Researcher: The target is an acetyltransferase (GNAT) family protein from Glycomycetaceae: MTLTTWYFEMRDRVGLNPAKAPAEPVSLVRAEIPSTAFSRFLYTAVGGDWNWTDRLVWSEAEWRAYLERPGVETWVGYVRGTPIGFAELDGTSPHEVELAYFGLLPDFIGRGFGGHLLTEAIAKAWTLHTRWPAIESPQRVWGHTCTDDSPVALRNYESRGFRVYRTEES

The starting design is a 70-residue minibinder: MSEFDRFLARNYEKLKAIARENGLEPMDRADFMRFYFDFKRRFLRENPDASRLTYEEVREGYLEYLRENQ

The predicted pose of the binder on its target:
Amino acid sequence: MTLTTWYFEMRDRVGLNPAKAPAEPVSLVRAEIPSTAFSRFLYTAVGGDWNWTDRLVWSEAEWRAYLERPGVETWVGYVRGTPIGFAELDGTSPHEVELAYFGLLPDFIGRGFGGHLLTEAIAKAWTLHTRWPAIESPQRVWGHTCTDDSPVALRNYESRGFRVYRTEES
Amino acid sequence: MSEFDRFLARNYEKLKAIARENGLEPMDRADFMRFYFDFKRRFLRENPDASRLTYEEVREGYLEYLRENQ
Repeated sequence: MTLTTWYFEMRDRVGLNPAKAPAEPVSLVRAEIPSTAFSRFLYTAVGGDWNWTDRLVWSEAEWRAYLERPGVETWVGYVRGTPIGFAELDGTSPHEVELAYFGLLPDFIGRGFGGHLLTEAIAKAWTLHTRWPAIESPQRVWGHTCTDDSPVALRNYESRGFRVYRTEES
Repeated sequence: MSEFDRFLARNYEKLKAIARENGLEPMDRADFMRFYFDFKRRFLRENPDASRLTYEEVREGYLEYLRENQ
């Protein structure tokens, strides 16, 4: 079975093409206190339909080793108090921010939230350095997605102004 | 999908095997993750032209670290 992986990037914050805001307001909140239980919930609840399996075996210690690094951010979207999706940003490498994970909980897919939440996550990626004194402003925001992910994921990324710069087959 | 998660999934077991082949005791996963993140941060600061960290660079650094600390 062939797995295609697309690597995408945005090299200038003015390249961000915002999605239309949904009718229901979305509150974007950072989970500033690392919580293994909350992060595991987000990963499994969002990733269950898309074969996100790598972190399922992580122990408490492994989650902490990942989450406690300065420059790792978990941003959660809420509608009327209910979490609808999240983005995980990794600003720990010089001059860039990785969109490590992004997705919606199943009940909120196809309801006009995905483009908006992604817009907000990209905006947070471009300003990540303002929240971490030792991190410099990014020169690019990037990520990758594959054929196991949502079939509309790449289209959503490209609609926000991301451009594919590398494709891999495996 | 996280680039780190992909690296870990592909390489962690190989790196454990290689450490043992060299007579060294491999780290548990949490300690390996802490090593990897510290090594990556240092490597990229010392090598500003590098765009990413390769498996071979991690392997060399990991074995060197284990030798120095065992």

Where does it sit?

Modeller: The binder's opening residues hydrogen-bond to the backbone of a target strand at A100, and its first helix reaches target R55, W58 and Y101. Its second helix lies along a target helix carrying A61, E62, A65 and Y66, then passes the loop at S93 and P94. All structures and outcomes here are computed predictions, assessed at the interface, rather than measurements.

Researcher: In the binder's second helix, F37 rests on target Y66 and R69, and K40 hydrogen-bonds to target S93. In which direction does F37L/K40H push binding?

Modeller: Sharply downward, in the prediction. L37 reaches target A65 and R69 but not Y66, and H40 loses the hydrogen bond. Both shorter side chains may fit less well, though their effects cannot be separated.

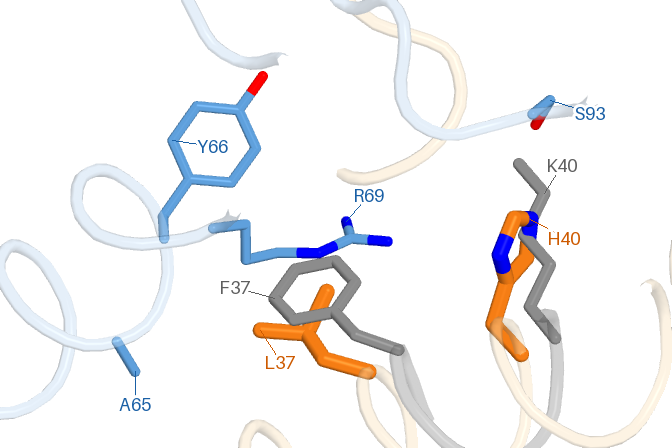
F37L/K40H is shown with old side chains in gray, new ones in orange and target A65, Y66, R69 and S93 in blue. Throughout, dashed lines are the polar contacts of just the one model drawn; a bond that most other predictions lack is treated as absent in the text.

Researcher: Binder R45, further along that helix, has no steady target contact. Would one anticipate R45G binding less well than the running best, still the starting design?

Modeller: No, comparable binding is anticipated, and the change is not kept. Glycine makes no steady contact either, so there is probably little to lose.

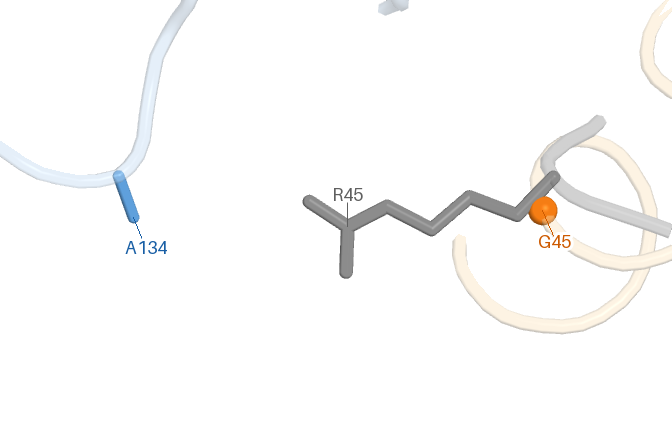
R45G is shown with target A134.

Researcher: Binder R34, also in the second helix, lies against target A65. Might R34L be expected to bind more poorly?

Modeller: No, predicted binding is similar, so R34 stays. Leucine covers the same alanine, suggesting that this contact needs no charge.

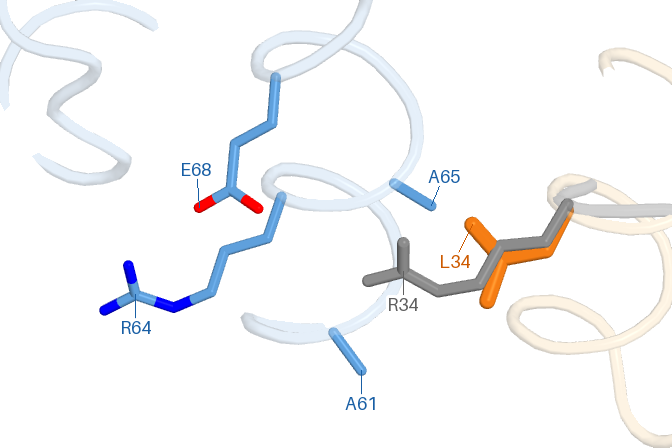
R34L is shown with target A61, R64, A65 and E68.

Researcher: Binder M1 makes a backbone hydrogen bond with target A100 and touches H144 and C146. In a binder loop, R52 sits near the like-charged target R166. Does M1Y/R52Q bind more tightly or more loosely?

Modeller: More loosely, as modelled. Y1 adds hydrogen bonds to target D54 and H144, and Q52 bonds to R166, while binder K40 loses its bond to S93. These mostly favorable-looking contacts do not explain the decline.

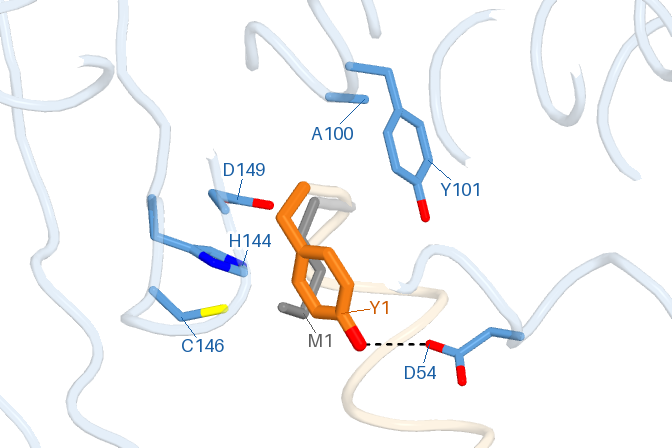
M1Y is shown with target D54, A100, H144 and C146.

Researcher: Binder D5, in the first helix, forms a salt bridge with target R55 and a hydrogen bond with Y101, close to D54. Where does changing it together with M1, as M1W/D5E, push binding?

Modeller: Far downward, by prediction, and the binder cannot be placed reliably. A bulky tryptophan or a longer acid might disrupt this end of the interface, but there are no dependable contacts to tell.

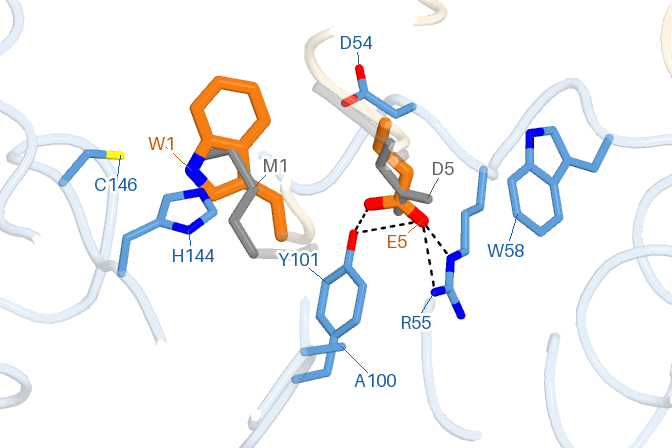
M1W/D5E is shown with target D54, R55, A100, Y101 and H144.

Researcher: Binder M33, in the second helix, nestles among target W58, E62, A65 and Y66. Would one anticipate weaker binding from M33H?

Modeller: Yes, much weaker binding is anticipated, with no trustworthy placement on the target. Flexible, nonpolar methionine plausibly fits between those aromatic rings in a way that a rigid, polar imidazole cannot.

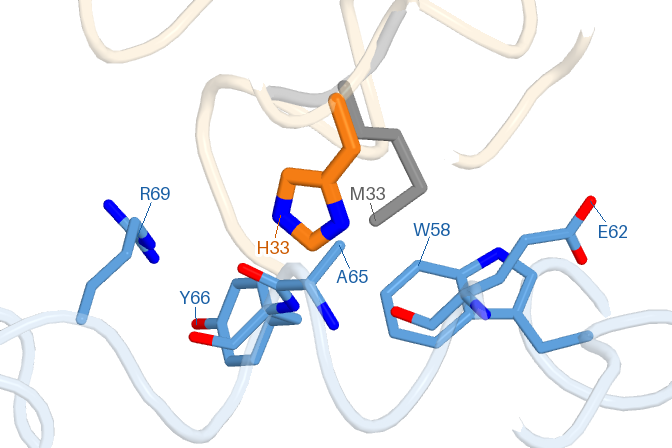
M33H, laid onto the earlier design's pose, is shown with target W58, E62, A65 and Y66.

Researcher: One turn away, binder A30 touches target A61 and E62. Might A30L be expected to bind more poorly?

Modeller: No, it is predicted to bind better and becomes the running best. Leucine meets the same residues and probably covers them more fully. Elsewhere, binder R10, R29 and S51 gain hydrogen bonds to target S170, V57 and R140, respectively, while binder M1 loses its bond to A100, so the effect may extend beyond local packing.

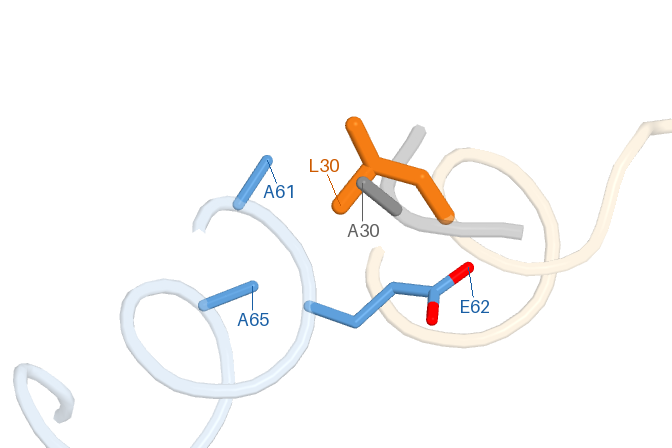
A30L is shown with target A61, E62 and A65.

Researcher: Binder M1 now touches target Y101 and bonds through its backbone to H144, while M33 rests on target W58 and E62. Is M1V/M33D tighter or looser than the running best?

Modeller: Looser, in the prediction. V1 recovers the backbone bond with target A100, but D33 only grazes R69. An acid seems ill suited beside target W58 and the negative E62, although the valine may contribute too.

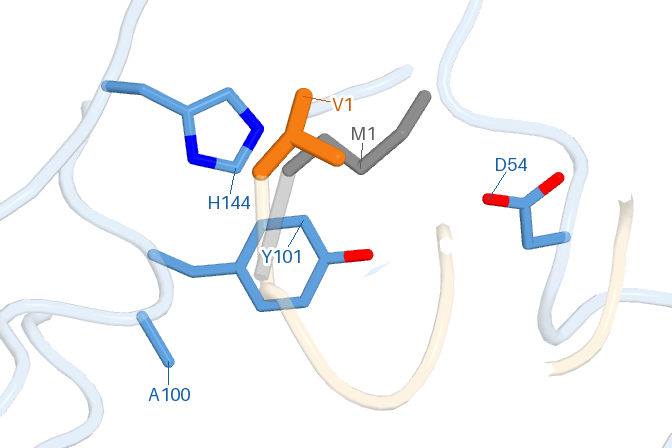
M1V is shown with target D54, A100, Y101 and H144.

Researcher: Binder L30 and M33 together cover target W58, A61 and E62. In which direction does L30E/M33F push binding?

Modeller: Downward, as computed. F33 lies against target W58, E62 and Y66, whereas E30 hardly reaches the target helix. Trading leucine's packing for a negative charge near E62 is a likely cost, but phenylalanine's own effect is unresolved.

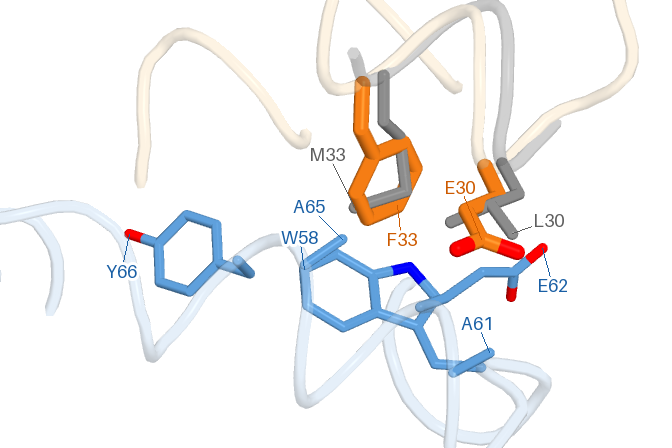
L30E/M33F is shown with target W58, A61, E62 and Y66.

Researcher: With binder L30 on target A61 and E62, and F37 on target Y66 and R69, would one anticipate L30A/F37Y binding less well?

Modeller: Yes, weaker binding is anticipated. A30 keeps the same partners. Y37 leaves target Y66, touches R69, P70 and T92, and hydrogen-bonds to the P70 backbone. Giving up the leucine could account for the decline, so tyrosine is not necessarily harmful.

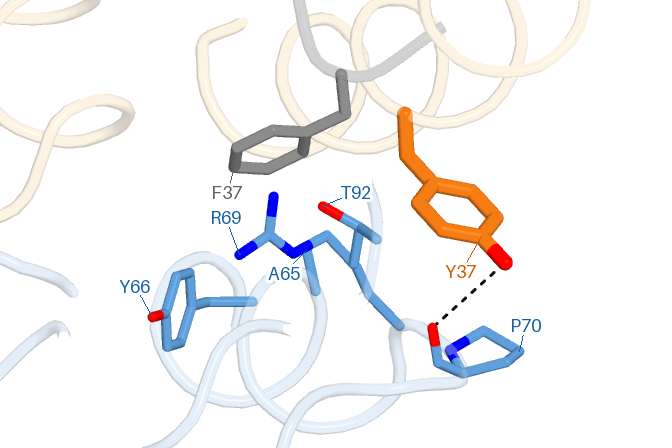
F37Y is shown with target Y66, R69, P70 and T92.

Researcher: Binder R29, in the second helix, has a salt bridge with target E62 and a hydrogen bond to the V57 backbone. Might R29D bind more poorly?

Modeller: Yes, poorer binding is expected. Aspartate loses both interactions and puts a negative charge near E62, probably turning attraction into repulsion.

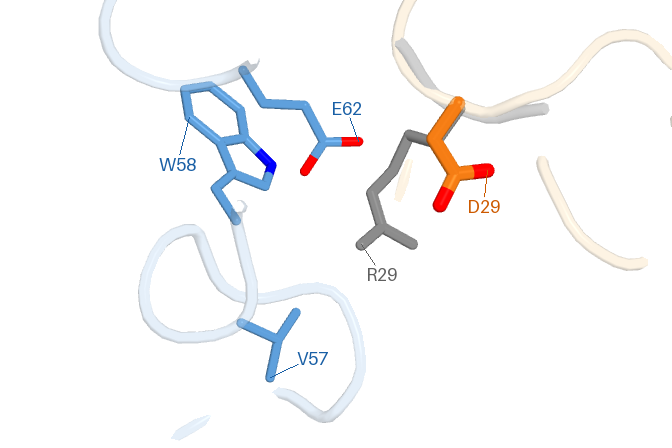
R29D is shown with target V57, W58 and E62.

Researcher: Does R29K, replacing that same arginine, bind more tightly or more loosely than the running best?

Modeller: Neither; it is predicted to bind about as well, and R29 stays. Lysine keeps the salt bridge with target E62 without the V57 bond, suggesting that the positive charge matters more.

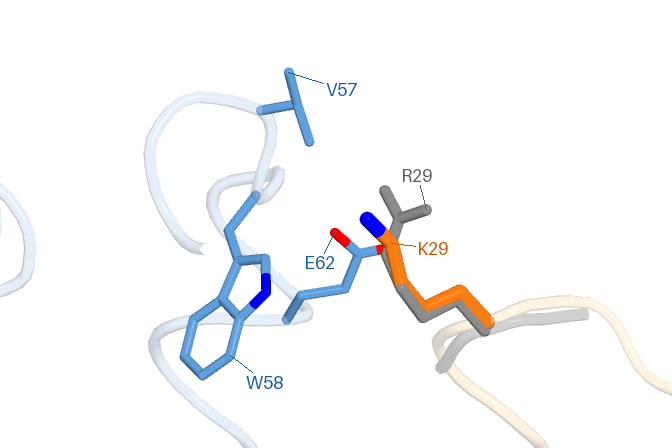
R29K is shown with target V57, W58 and E62.

Researcher: Binder R6, in the first helix, hydrogen-bonds to target T5, touches H144 and forms a salt bridge with E168. Binder G61, in the third helix, has no steady target contact. Which way does R6Y/G61A push binding?

Modeller: Upward, in the prediction, and both changes join L30 in the running best. Y6 keeps the T5 and H144 contacts without the salt bridge, and binder M1 regains its backbone bond with target A100. The new alanine makes no steady contact. The ring may suit H144, or alanine may stabilize its helix better than glycine; neither can be credited alone.

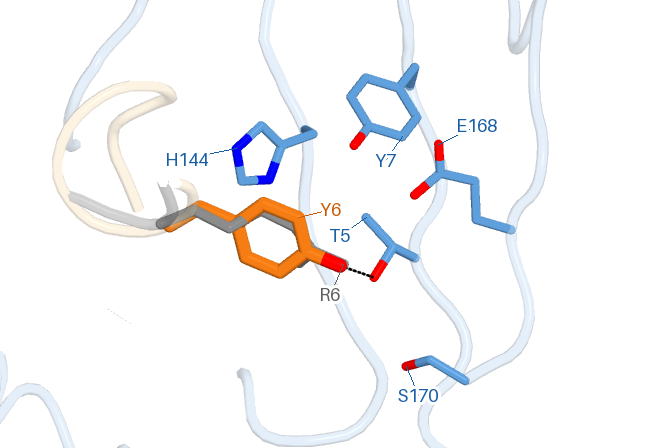
R6Y is shown with target T5, Y7, H144 and E168.

Researcher: Binder R45 now just brushes target P94. Would one anticipate R45A binding less well?

Modeller: No, comparable binding is anticipated, and R45 is retained. Alanine also only skims P94. As with glycine, this position appears to contribute little.

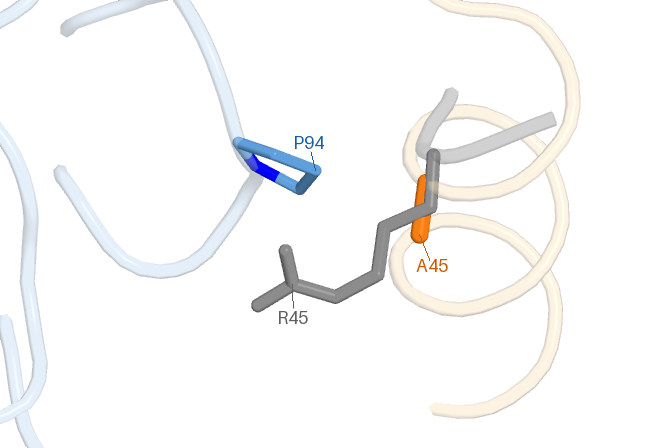
R45A is shown with target P94.

Researcher: Binder M1 has backbone bonds to target A100 and H144, and F37 still lies on target Y66 and R69. Might M1I/F37Q bind more poorly?

Modeller: Yes, much poorer binding is expected. I1 keeps those bonds and reaches target D149, but Q37 retains only R69, and binder Y6 comes off H144. Losing the aromatic contact with Y66 is a plausible cause, though isoleucine may share the blame.

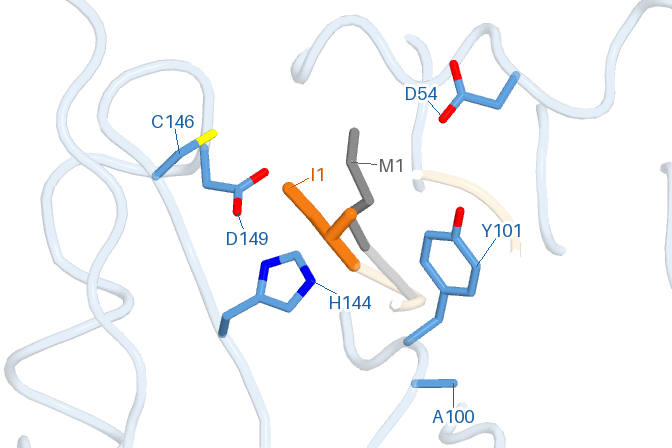
M1I is shown with target A100, H144 and D149.

Researcher: Binder S51, in the loop after the second helix, bonds through its backbone to target R140. Does S51T bind more tightly or more loosely?

Modeller: More tightly, as modelled, so T51 enters the running best. It keeps that bond and also presses against target R140 and Y165. Threonine's extra methyl group probably supplies packing surface that serine lacks.

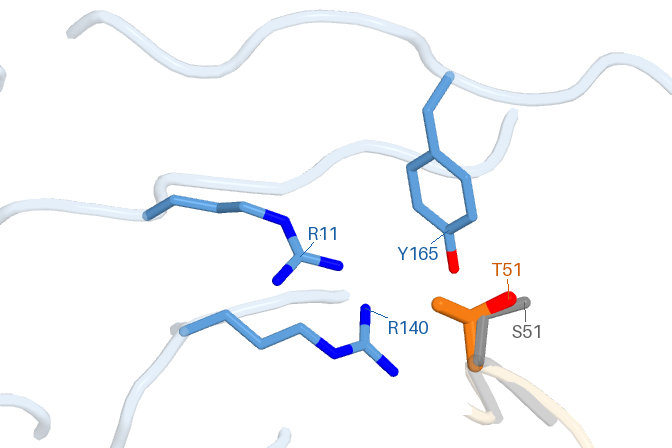
S51T is shown with target R11, R140 and Y165.

Researcher: In this design, binder L30 still covers target A61 and E62. In which direction does L30A alone push binding?

Modeller: Downward, by prediction. Alanine scarcely reaches E62, binder F4 loses contact with target W58, and binder R29 loses its bond to V57. Leucine may therefore help seat neighboring side chains as well as itself.

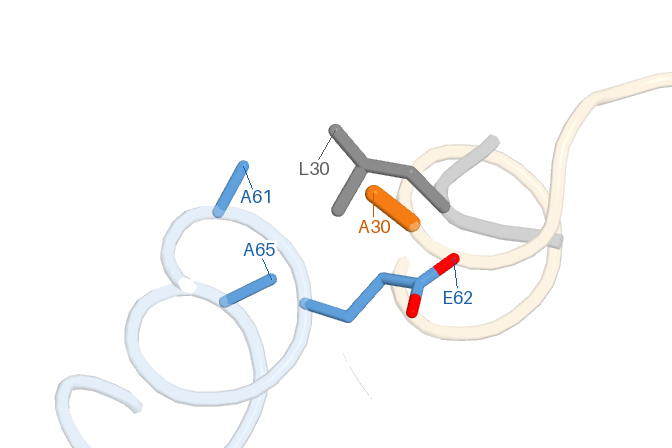
L30A is shown with target A61, E62 and A65.

Researcher: L30A/T51S replaces both that leucine and the threonine lying on target R140 and Y165. Would one anticipate weaker binding than the running best?

Modeller: Yes, far weaker binding is anticipated. A30 only grazes target E62, S51 keeps just its backbone bond, and binder Y6 loses contacts with target H144 and E168. The drop exceeds that of L30A alone, supporting a separate contribution from threonine.

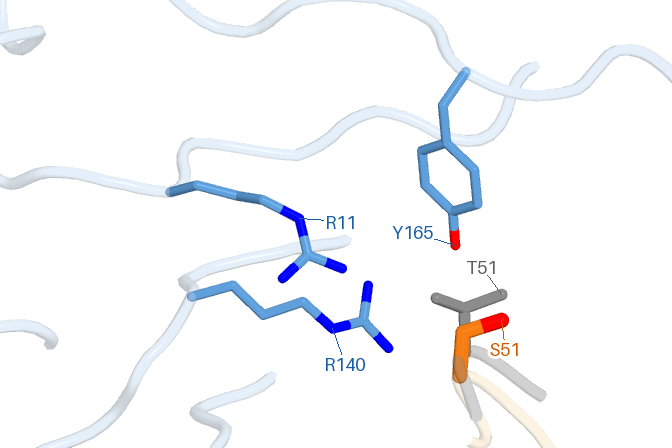
T51S is shown with target R11, R140 and Y165.

Researcher: Binder S2, just before the first helix, sits against target A100 and bonds to it backbone to backbone, while R29 holds target V57 and E62. Might S2N/R29E bind more poorly?

Modeller: Yes, much poorer binding is expected, and no reliable bound arrangement emerges. Glutamate may repel target E62, as aspartate seems to, and asparagine may crowd the strand, but their shares are unknown.

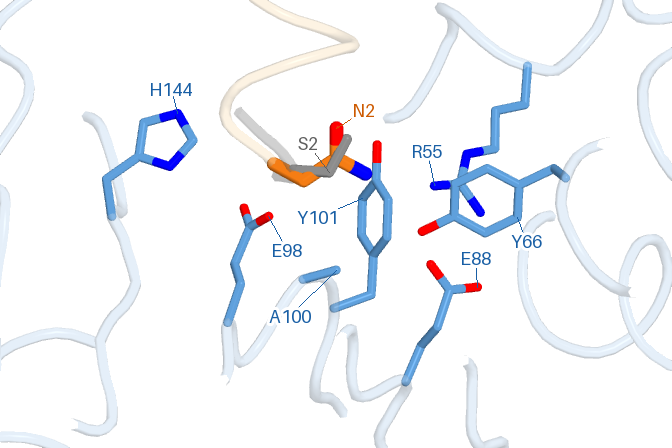
S2N, laid onto the earlier design's pose, is shown with target E98, A100, Y101 and H144.

Researcher: Which design is best overall?

Modeller: The one carrying R6Y/A30L/S51T/G61A. Its interface is confidently modelled, and it is predicted to bind far better than the start: MSEFDYFLARNYEKLKAIARENGLEPMDRLDFMRFYFDFKRRFLRENPDATRLTYEEVREAYLEYLRENQ

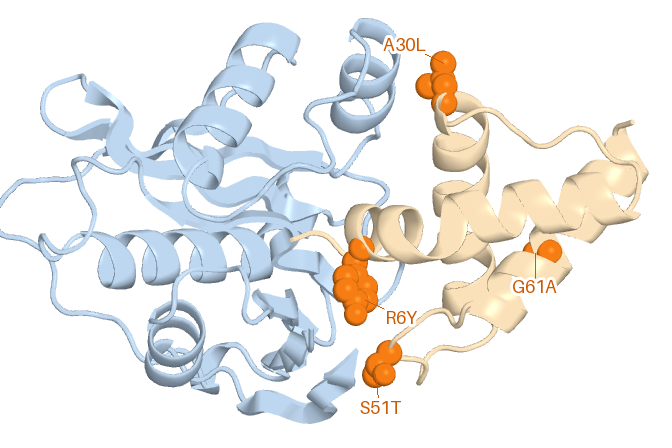
The whole final complex shows the target in pale blue and the binder in pale orange, with side chains that differ from the start as orange spheres.

Researcher: What does this target want from a binder?

Modeller: The predictions favor nonpolar packing along the target surface from W58 to Y66, with leucine at binder position 30 and methionine at 33, beside arginine or lysine at 29 to pair with target E62. Phenylalanine at 37 is the only residue tried there that reaches target Y66, though its replacements all come with other changes. At 51, threonine is favored for packing against target R140 and Y165.

Near the binder's start, the favored design keeps M1 against target H144, S2 bonded to the target A100 backbone, F4 on target W58, and D5 paired with target R55 and Y101. None of these is changed alone, so their exact needs remain open. Tyrosine at 6 and alanine at 61 are supported only as a pair, while positions 34 and 45 tolerate the changes tried.

The predictions argue against an acid at 29, alanine at 30 and histidine at 33, and less directly against acids at 30 or 33. They also caution against judging by hydrogen bonds alone, since a side chain can gain one in a design that is predicted to bind worse.